Q: The target is tail completion protein gp17 from Massilia.

Target sequence: MESMVTAALAALVGGRVYFDVPLAPLVRPLIVIRALGGTPITFLDGSAPAKEITRVEVAVWGSTRIEASNLGKQVEDTLRATTALQTTVFSGRSATVDSATDSRLTVQQFEFFV

Starting minibinder sequence: MSIEDMTIEELDRELSRLWRKMLKIMMALDDADEDDGEERKALRREHARLKEEYAALEARRRELA

This is the structural model for those sequences.
Amino acid sequence: MESMVTAALAALVGGRVYFDVPLAPLVRPLIVIRALGGTPITFLDGSAPAKEITRVEVAVWGSTRIEASNLGKQVEDTLRATTALQTTVFSGRSATVDSATDSRLTVQQFEFFV
Amino acid sequence: MSIEDMTIEELDRELSRLWRKMLKIMMALDDADEDDGEERKALRREHARLKEEYAALEARRRELA
Repeated sequence: MESMVTAALAALVGGRVYFDVPLAPLVRPLIVIRALGGTPITFLDGSAPAKEITRVEVAVWGSTRIEASNLGKQVEDTLRATTALQTTVFSGRSATVDSATDSRLTVQQFEFFV
Repeated sequence: MSIEDMTIEELDRELSRLWRKMLKIMMALDDADEDDGEERKALRREHARLKEEYAALEARRRELA
């Protein structure tokens, strides 16, 4: 899952895609991804495919509010277009707000079936 | 409310809040003047505190999963 997501999003941010914590230098725009705990979906017949639902939270940091918002839309569109991920949007996009300074961060949750 | 009483939904909400807060502190550190030692020290202390809280909640979440 992680390599597919990184490959899908890399072109949007010049390869600056990180998991959990971004690495210095913090060149913007950049994307940080946190995986929430995944729970395998299996049917009781014991023959279910070896795929699971994986939830992630994607944080986009732009140089401006508009860049973060536009890039957030591009992330959603790109992940939906990446058919191998079988993406579901788990939450709407939201700017993290404290007035003006934190609006450069757009966060959204997704589910993948991989 | 103590960690032991939290549901998975409450844990996920708090983990998301803590993670976003740590990211904001990292950006504040990146924006801070390198000569402003007191501001940077305060930000690093807060980041370390949040990291410990995040780890505790994440461990509890894993127990419930």

All structures and effects here come from computational prediction, and real binding may differ.

The first mutant combines p.Asp12Leu, p.Met26Asp and p.Asp31Leu in the binder's first helix. Asp12 rests on target Leu36, Met26 on target Val21 and Pro22, and Asp31 forms salt bridges with target Arg28 and Arg104. What happens?

A: It ranks worse than the start, which remains the baseline. Leu12 keeps its contact, but Asp26 only grazes the target, and Leu31 trades the salt bridges for target Thr101. Lost hydrophobic packing and charge pairing could both contribute.

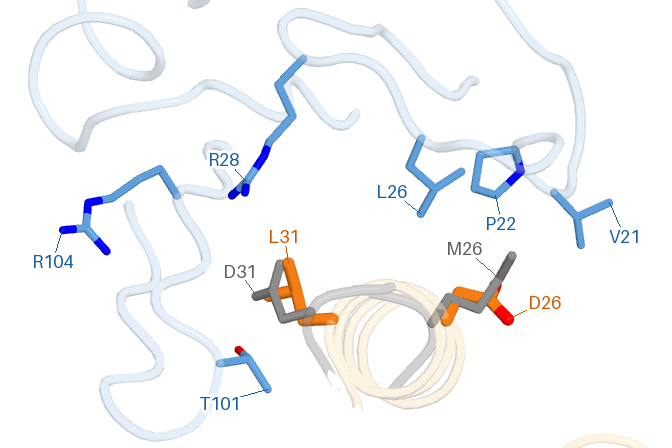
Replacements p.Met26Asp and p.Asp31Leu near target Val21, Pro22, Arg28 and Arg104, with old side chains gray, new ones orange and target residues blue. These views use one predicted model apiece and draw its polar contacts as dashes; the text counts only contacts that most of the models share.

Q: In the binder's second helix, Tyr54 lies against target Arg34. What does p.Tyr54Phe do?

A: It is predicted to strengthen binding and becomes the baseline. Phe54 still meets Arg34, suggesting that the ring is sufficient, though the contacts don't explain why removing the hydroxyl helps.

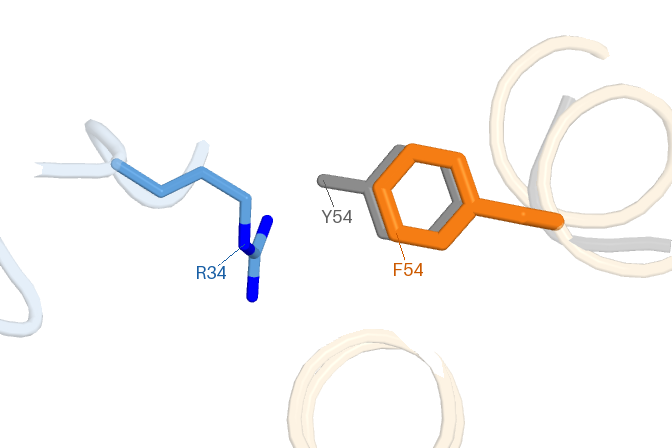
Replacement p.Tyr54Phe beside target Arg34.

Q: What about p.Trp19His, p.Arg20Trp and p.Lys24Phe? Trp19 hydrogen-bonds to the backbone of target Asp20 and covers target Val32, Ile33, Arg34, Glu57 and Ala59. Arg20 pairs with target Glu57 and touches Val107, while Lys24 meets target Thr96 and Leu105.

A: Predicted binding is greatly reduced, and no reliable complex emerges. Losing the broad tryptophan ring is a plausible cause, although the replacements aren't separated here.

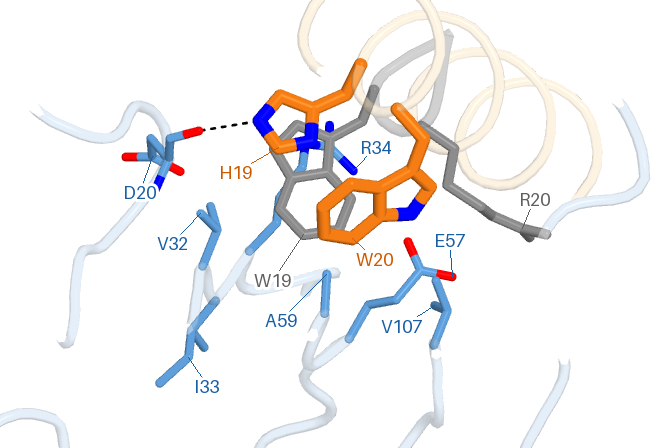
Replacements p.Trp19His and p.Arg20Trp near target Val32, Arg34, Glu57 and Val107.

Q: And p.Trp19Asn alone, at that same site over the target's strands?

A: This mutant ranks far worse, with no dependable placement. Trp19 appears to be an anchor: asparagine can donate a hydrogen bond but cannot cover the same surface.

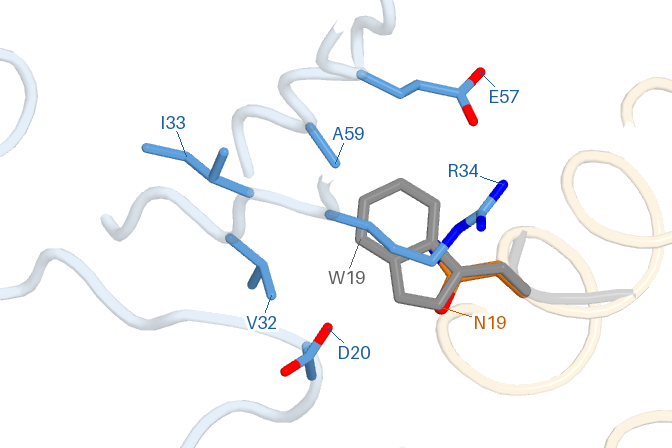
Replacement p.Trp19Asn overlaid on the baseline pose, near target Asp20, Val32 and Arg34.

Q: How do p.Arg20Asn, p.Arg61Gln and p.Ala65Leu fare? Arg20 has its salt bridge to target Glu57, Arg61 in the second helix hydrogen-bonds to target Gly37's backbone, and terminal Ala65 has no lasting contact.

A: They are expected to hurt badly. Asn20 only brushes target Glu57 and Val107, Gln61 touches Gly37 without the hydrogen bond, and Leu65 reaches target Gly38. Polar contacts disappear, but which replacement matters is unclear.

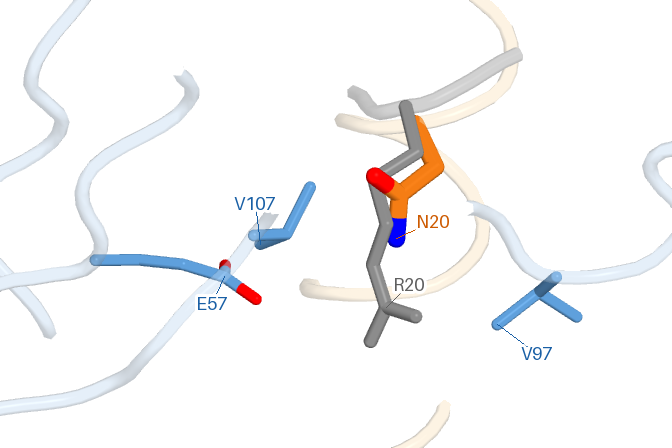
Replacement p.Arg20Asn near target Glu57, Val97 and Val107.

Q: Take p.Asp12Pro, p.Leu15Gln and p.Asp31His. In this baseline, Asp12 and Leu15 skim the target around Arg34, while Asp31 pairs with target Arg28 and Arg104.

A: The mutant is predicted to bind much worse. Pro12 and Gln15 remain marginal contacts, and His31 loses the salt bridges. That loss may count, as may proline disturbing the helix.

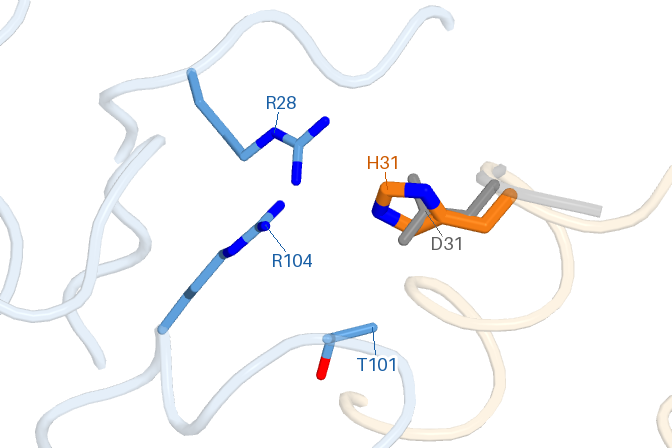
Replacement p.Asp31His near target Arg28, Thr101 and Arg104.

Q: Binder Leu23 sits against target Pro22 and Trp61, Leu15 grazes target Arg34, and Arg61 bonds to target Gly37. What comes of p.Leu15Asp, p.Leu23Arg and p.Arg61Lys?

A: The ranking is far worse, and the binder has no convincing position. A charge on the hydrophobic patch under position 23 is probably costly, though the other replacements may share the blame.

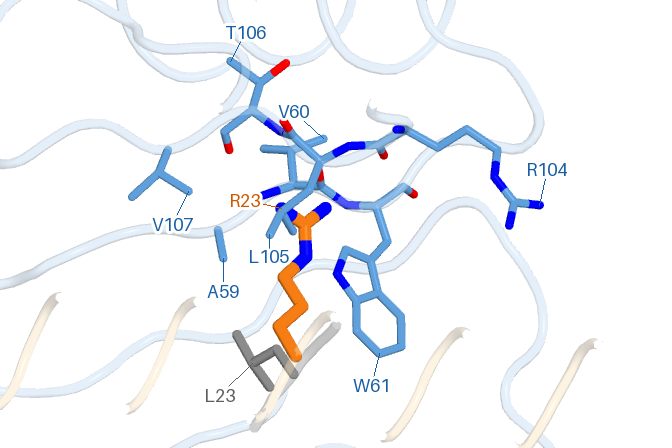
Replacement p.Leu23Arg overlaid on the baseline pose, near target Ala59, Trp61 and Leu105.

Q: Consider p.Asp12Leu, p.Arg20Leu and p.Leu23Tyr. These affect the light touch on target Leu36, the salt bridge to target Glu57 and the packing on target Pro22 and Trp61, respectively.

A: They are predicted to weaken binding sharply, leaving the pose uncertain. Tyrosine may be too bulky for leucine's space, but its effect isn't isolated.

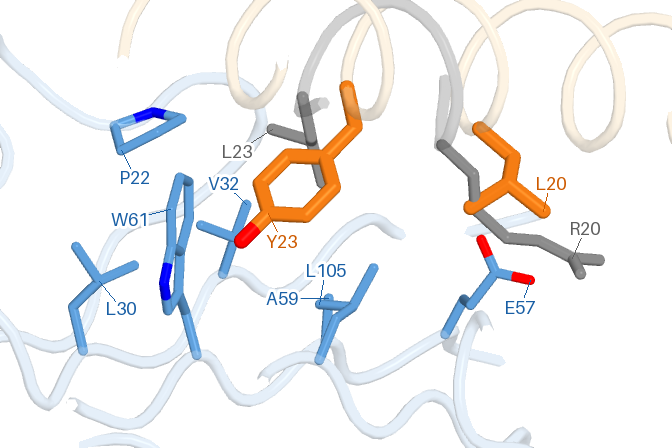
Replacements p.Leu23Tyr and p.Arg20Leu near target Pro22, Val32, Glu57 and Trp61.

Q: What of p.Leu23Gln, p.Lys24Asn and p.Phe54Tyr? Leu23 contacts target Pro22 and Trp61, Lys24 target Thr96 and Leu105, and Phe54 target Arg34.

A: This ranks far worse, without a trustworthy complex. The starting design docks with Tyr54, so suspicion falls mainly on the polar amides at 23 and 24.

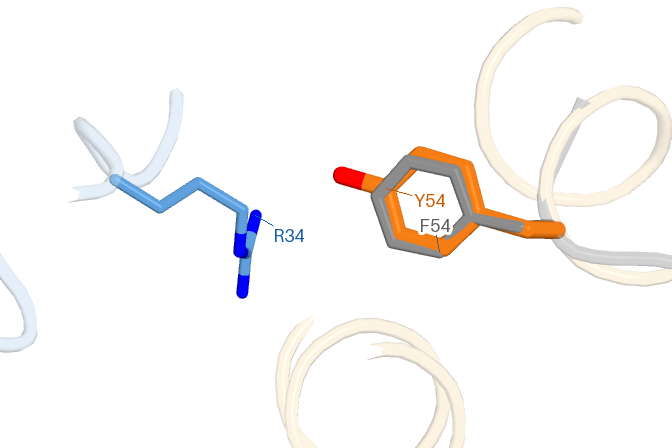
Replacement p.Phe54Tyr overlaid on the baseline pose, beside target Arg34.

Q: Suppose p.Leu23Arg comes with p.Asp30Asn and p.Phe54Trp. Leu23 and Phe54 have those same partners, while Asp30 touches target Leu26 and pairs with target Arg28.

A: Predicted binding is again heavily reduced, with no settled pose. Arg23 is a likely culprit, although the larger ring at 54 could also interfere.

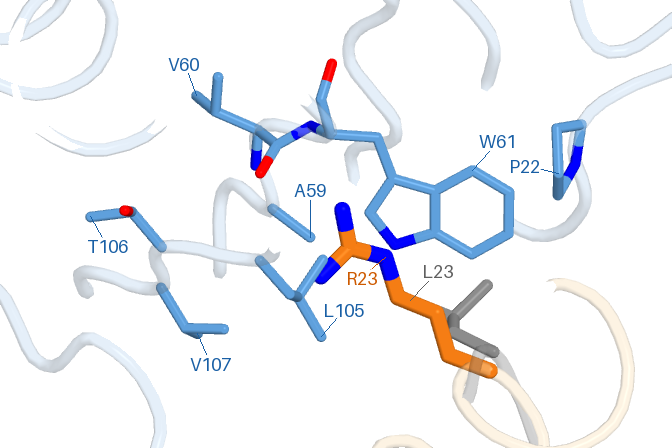
Replacement p.Leu23Arg overlaid on the baseline pose, near target Pro22, Trp61 and Val107.

Q: Binder Ala59, in the second helix, makes no persistent target contact. What does p.Ala59Arg do?

A: Predicted binding is essentially unchanged, and the baseline stays. Arg59 also remains clear of the target, which probably explains the tolerance.

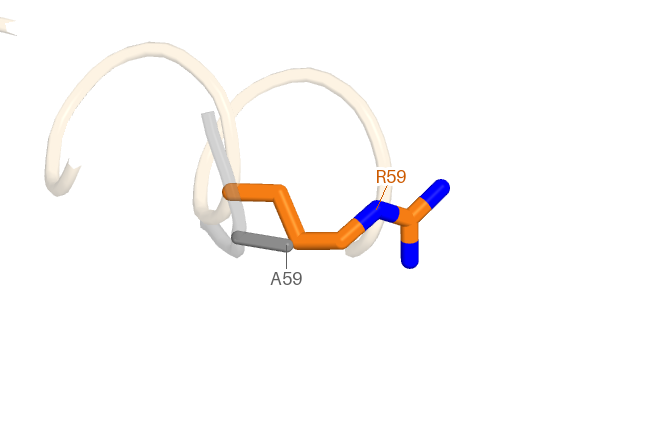
Replacement p.Ala59Arg, with no target residue close enough to show.

Q: How about p.Lys21Arg, p.Lys24Ile and p.Asp30Asn? Lys21 has no regular partner, Lys24 lies on target Thr96 and Leu105, and Asp30 has its salt bridge to target Arg28.

A: Together they are expected to help, and all enter the baseline. Ile24 packs against target Trp61, Ala100 and Leu105, and Arg21 brushes Ala100. Asn30 exchanges the salt bridge for a hydrogen bond to target Leu26's backbone. Isoleucine plausibly suits that nonpolar patch better than lysine, but credit belongs to the combination.

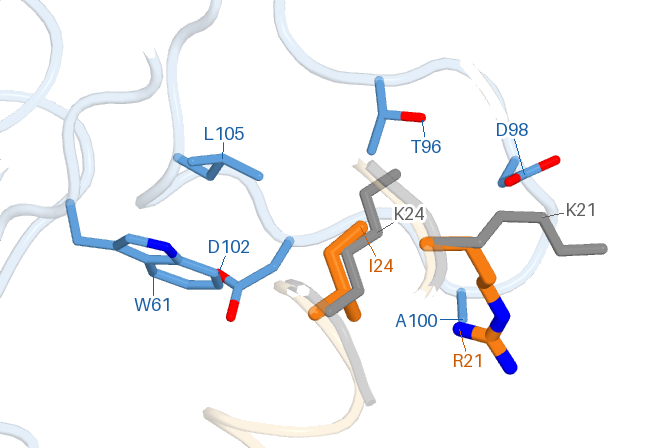
Replacements p.Lys24Ile and p.Lys21Arg near target Trp61, Ala100 and Leu105.

Q: And p.Arg20Thr, p.Arg40Ile and p.Ala59Arg? Arg20 still meets target Glu57 and Val107, whereas binder Arg40 and Ala59, in the second helix, lack steady contacts.

A: Predicted binding is improved, making this the baseline. Thr20 lightly touches target Val97, Leu105 and Val107, Ile40 and Arg59 stay off the interface, and Ile24 gains target Asp102. The Glu57 salt bridge thus looks dispensable, so its loss alone is unlikely to explain earlier setbacks. The contacts give no clear reason for the gain.

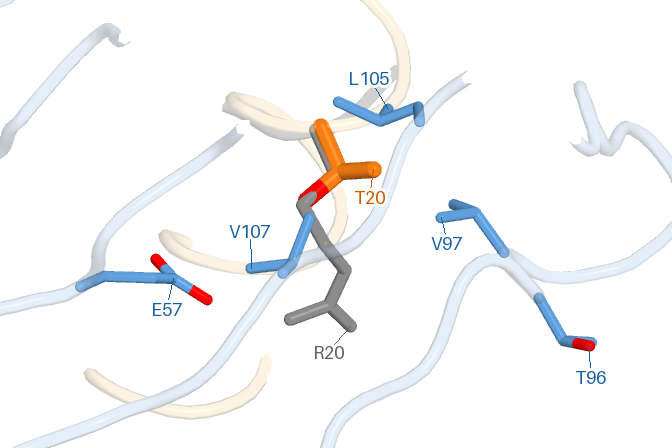
Replacement p.Arg20Thr near target Glu57, Val97, Leu105 and Val107.

Q: What follows from p.Asp12Val, p.Thr20Met and p.Ile24Arg? Asp12 rests on target Leu36, Thr20 skims the target around Val107, and Ile24 meets target Trp61, Thr101, Asp102 and Leu105.

A: The mutant ranks far worse. Val12 keeps Leu36 and Met20 presses on Leu105 and Val107, but Arg24 touches just Trp61 and target Asp98. Binder Ser16 loses a hydrogen bond to target Arg34, and binder Arg17 and Arg21 lose their contacts. Longer side chains at 20 and 24 may shift the helix.

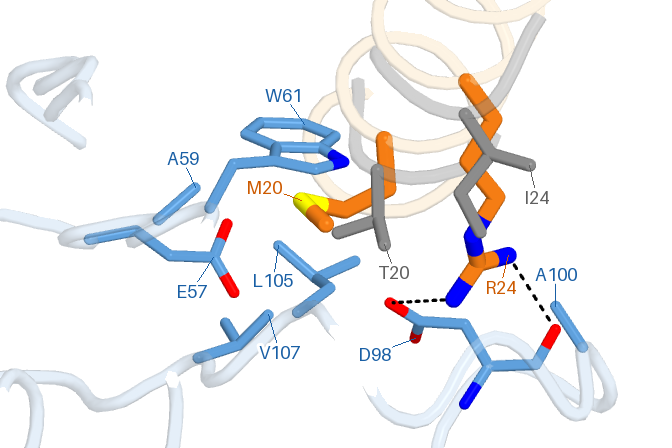
Replacements p.Ile24Arg and p.Thr20Met near target Trp61, Asp98, Leu105 and Val107.

Q: Binder Ser16 hydrogen-bonds to target Arg34, Glu57 and Gln109, Met27 lies on target Leu26, Arg28 and Trp61, and Asn30 bonds to Leu26's backbone. What about p.Ser16Tyr, p.Met27Glu and p.Asn30Arg?

A: They are predicted to weaken binding severely, and no credible pose remains. Tyrosine may crowd serine's polar site, and glutamate may suit methionine's largely hydrophobic surroundings poorly.

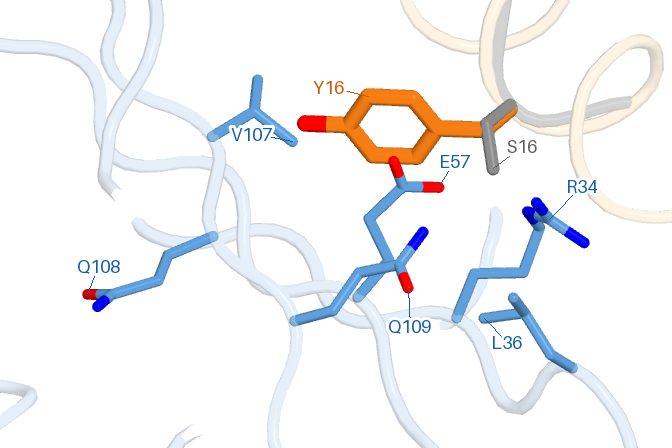
Replacement p.Ser16Tyr overlaid on the baseline pose, near target Arg34, Glu57 and Gln109.

Q: Binder Leu23 now packs against target Pro22 and Val32. How does p.Leu23Met fare?

A: It is predicted to bind far worse. Met23 keeps Val32 and reaches target Ala59 but leaves Pro22. Since methionine is also hydrophobic, the site seems to need leucine's branched shape.

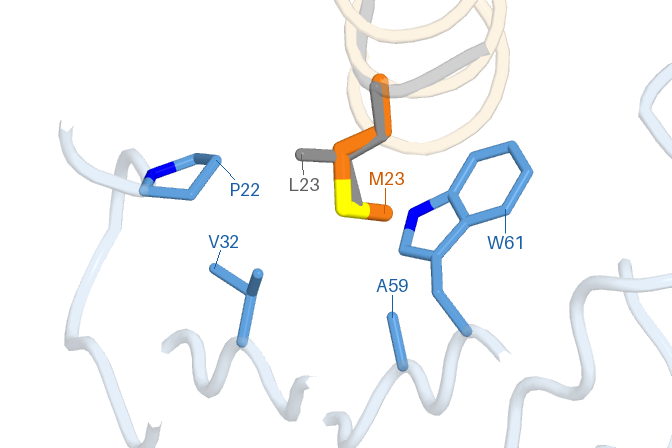
Replacement p.Leu23Met among target Pro22, Val32, Ala59 and Trp61.

Q: And p.Met27Phe, where methionine meets target Leu26, Arg28 and Trp61?

A: It is expected to hurt. Phe27 adds target Leu30 and Leu105 but leaves Arg28. Binder Asn30 loses its hydrogen bond, and binder Arg17 and Arg21 lose their packing. The rigid ring may gain local contact by displacing its neighbors.

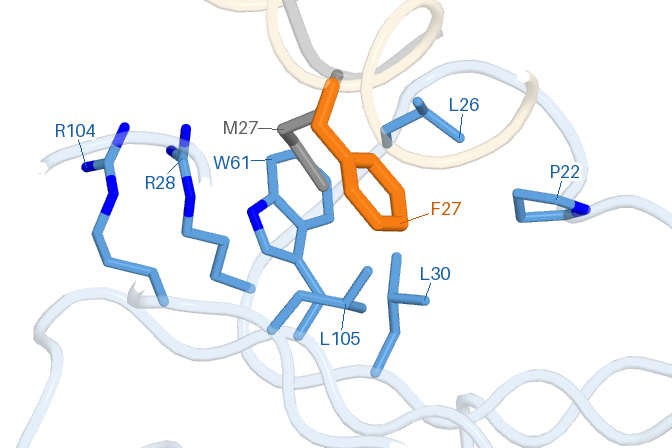
Replacement p.Met27Phe near target Leu26, Arg28, Leu30 and Trp61.

Q: What about p.Asp12Ile, p.Leu23Trp and p.Met27Asp? Asp12 contacts target Leu36, Leu23 target Pro22 and Val32, and Met27 target Leu26, Arg28 and Trp61.

A: Predicted binding is drastically reduced, and the placement is unreliable. Excess bulk at 23 and a charge at 27 are both plausible causes.

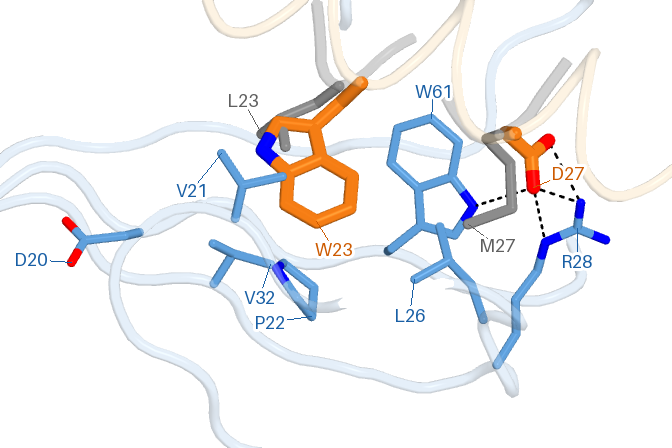
Replacements p.Leu23Trp and p.Met27Asp near target Pro22, Leu26, Val32 and Trp61.

Q: Which design ranks best overall?

A: The one carrying p.Arg20Thr, p.Lys21Arg, p.Lys24Ile, p.Asp30Asn, p.Arg40Ile, p.Tyr54Phe and p.Ala59Arg. It ranks far better than the start, and its interface is confidently modelled.

Its sequence: MSIEDMTIEELDRELSRLWTRMLIIMMALNDADEDDGEEIKALRREHARLKEEFAALERRRRELA

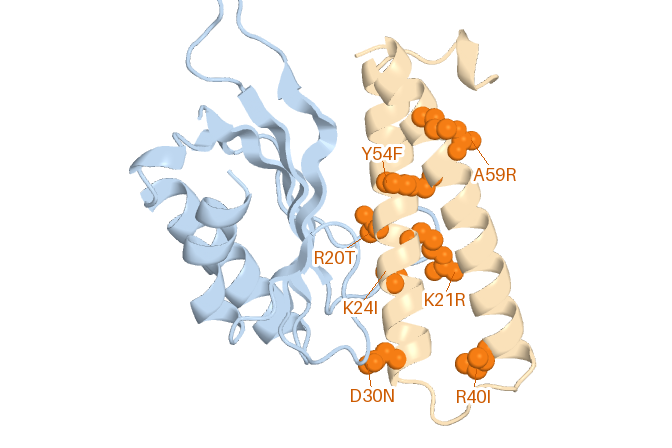
The final complex, with the target pale blue, the binder pale orange and side chains that differ from the start as orange spheres.

Q: What does this target want from a binder?

A: The predictions favor a helix with closely fitted hydrophobic side chains: Trp19 across the target's strands, Leu23 against target Pro22 and Val32, and flexible Met27 beside target Leu26 and Trp61. On the second helix, phenylalanine is preferred to tyrosine at 54, against target Arg34. Single replacements support these choices.

Support for the rest comes from combinations. The favored design has small Thr20, Ile24 against target Trp61 and Leu105, and Met26 on target Val21 and Pro22. Around them, Ser16 bonds to target Arg34, Glu57 and Gln109, Asn30 and Arg61 bond to the target's backbone, and acidic Asp31 pairs with target Arg28 and Arg104.

The predictions argue against shrinking Trp19, reshaping Leu23, placing an aromatic ring at 27 and, less directly, putting charges at 23, 26 or 27.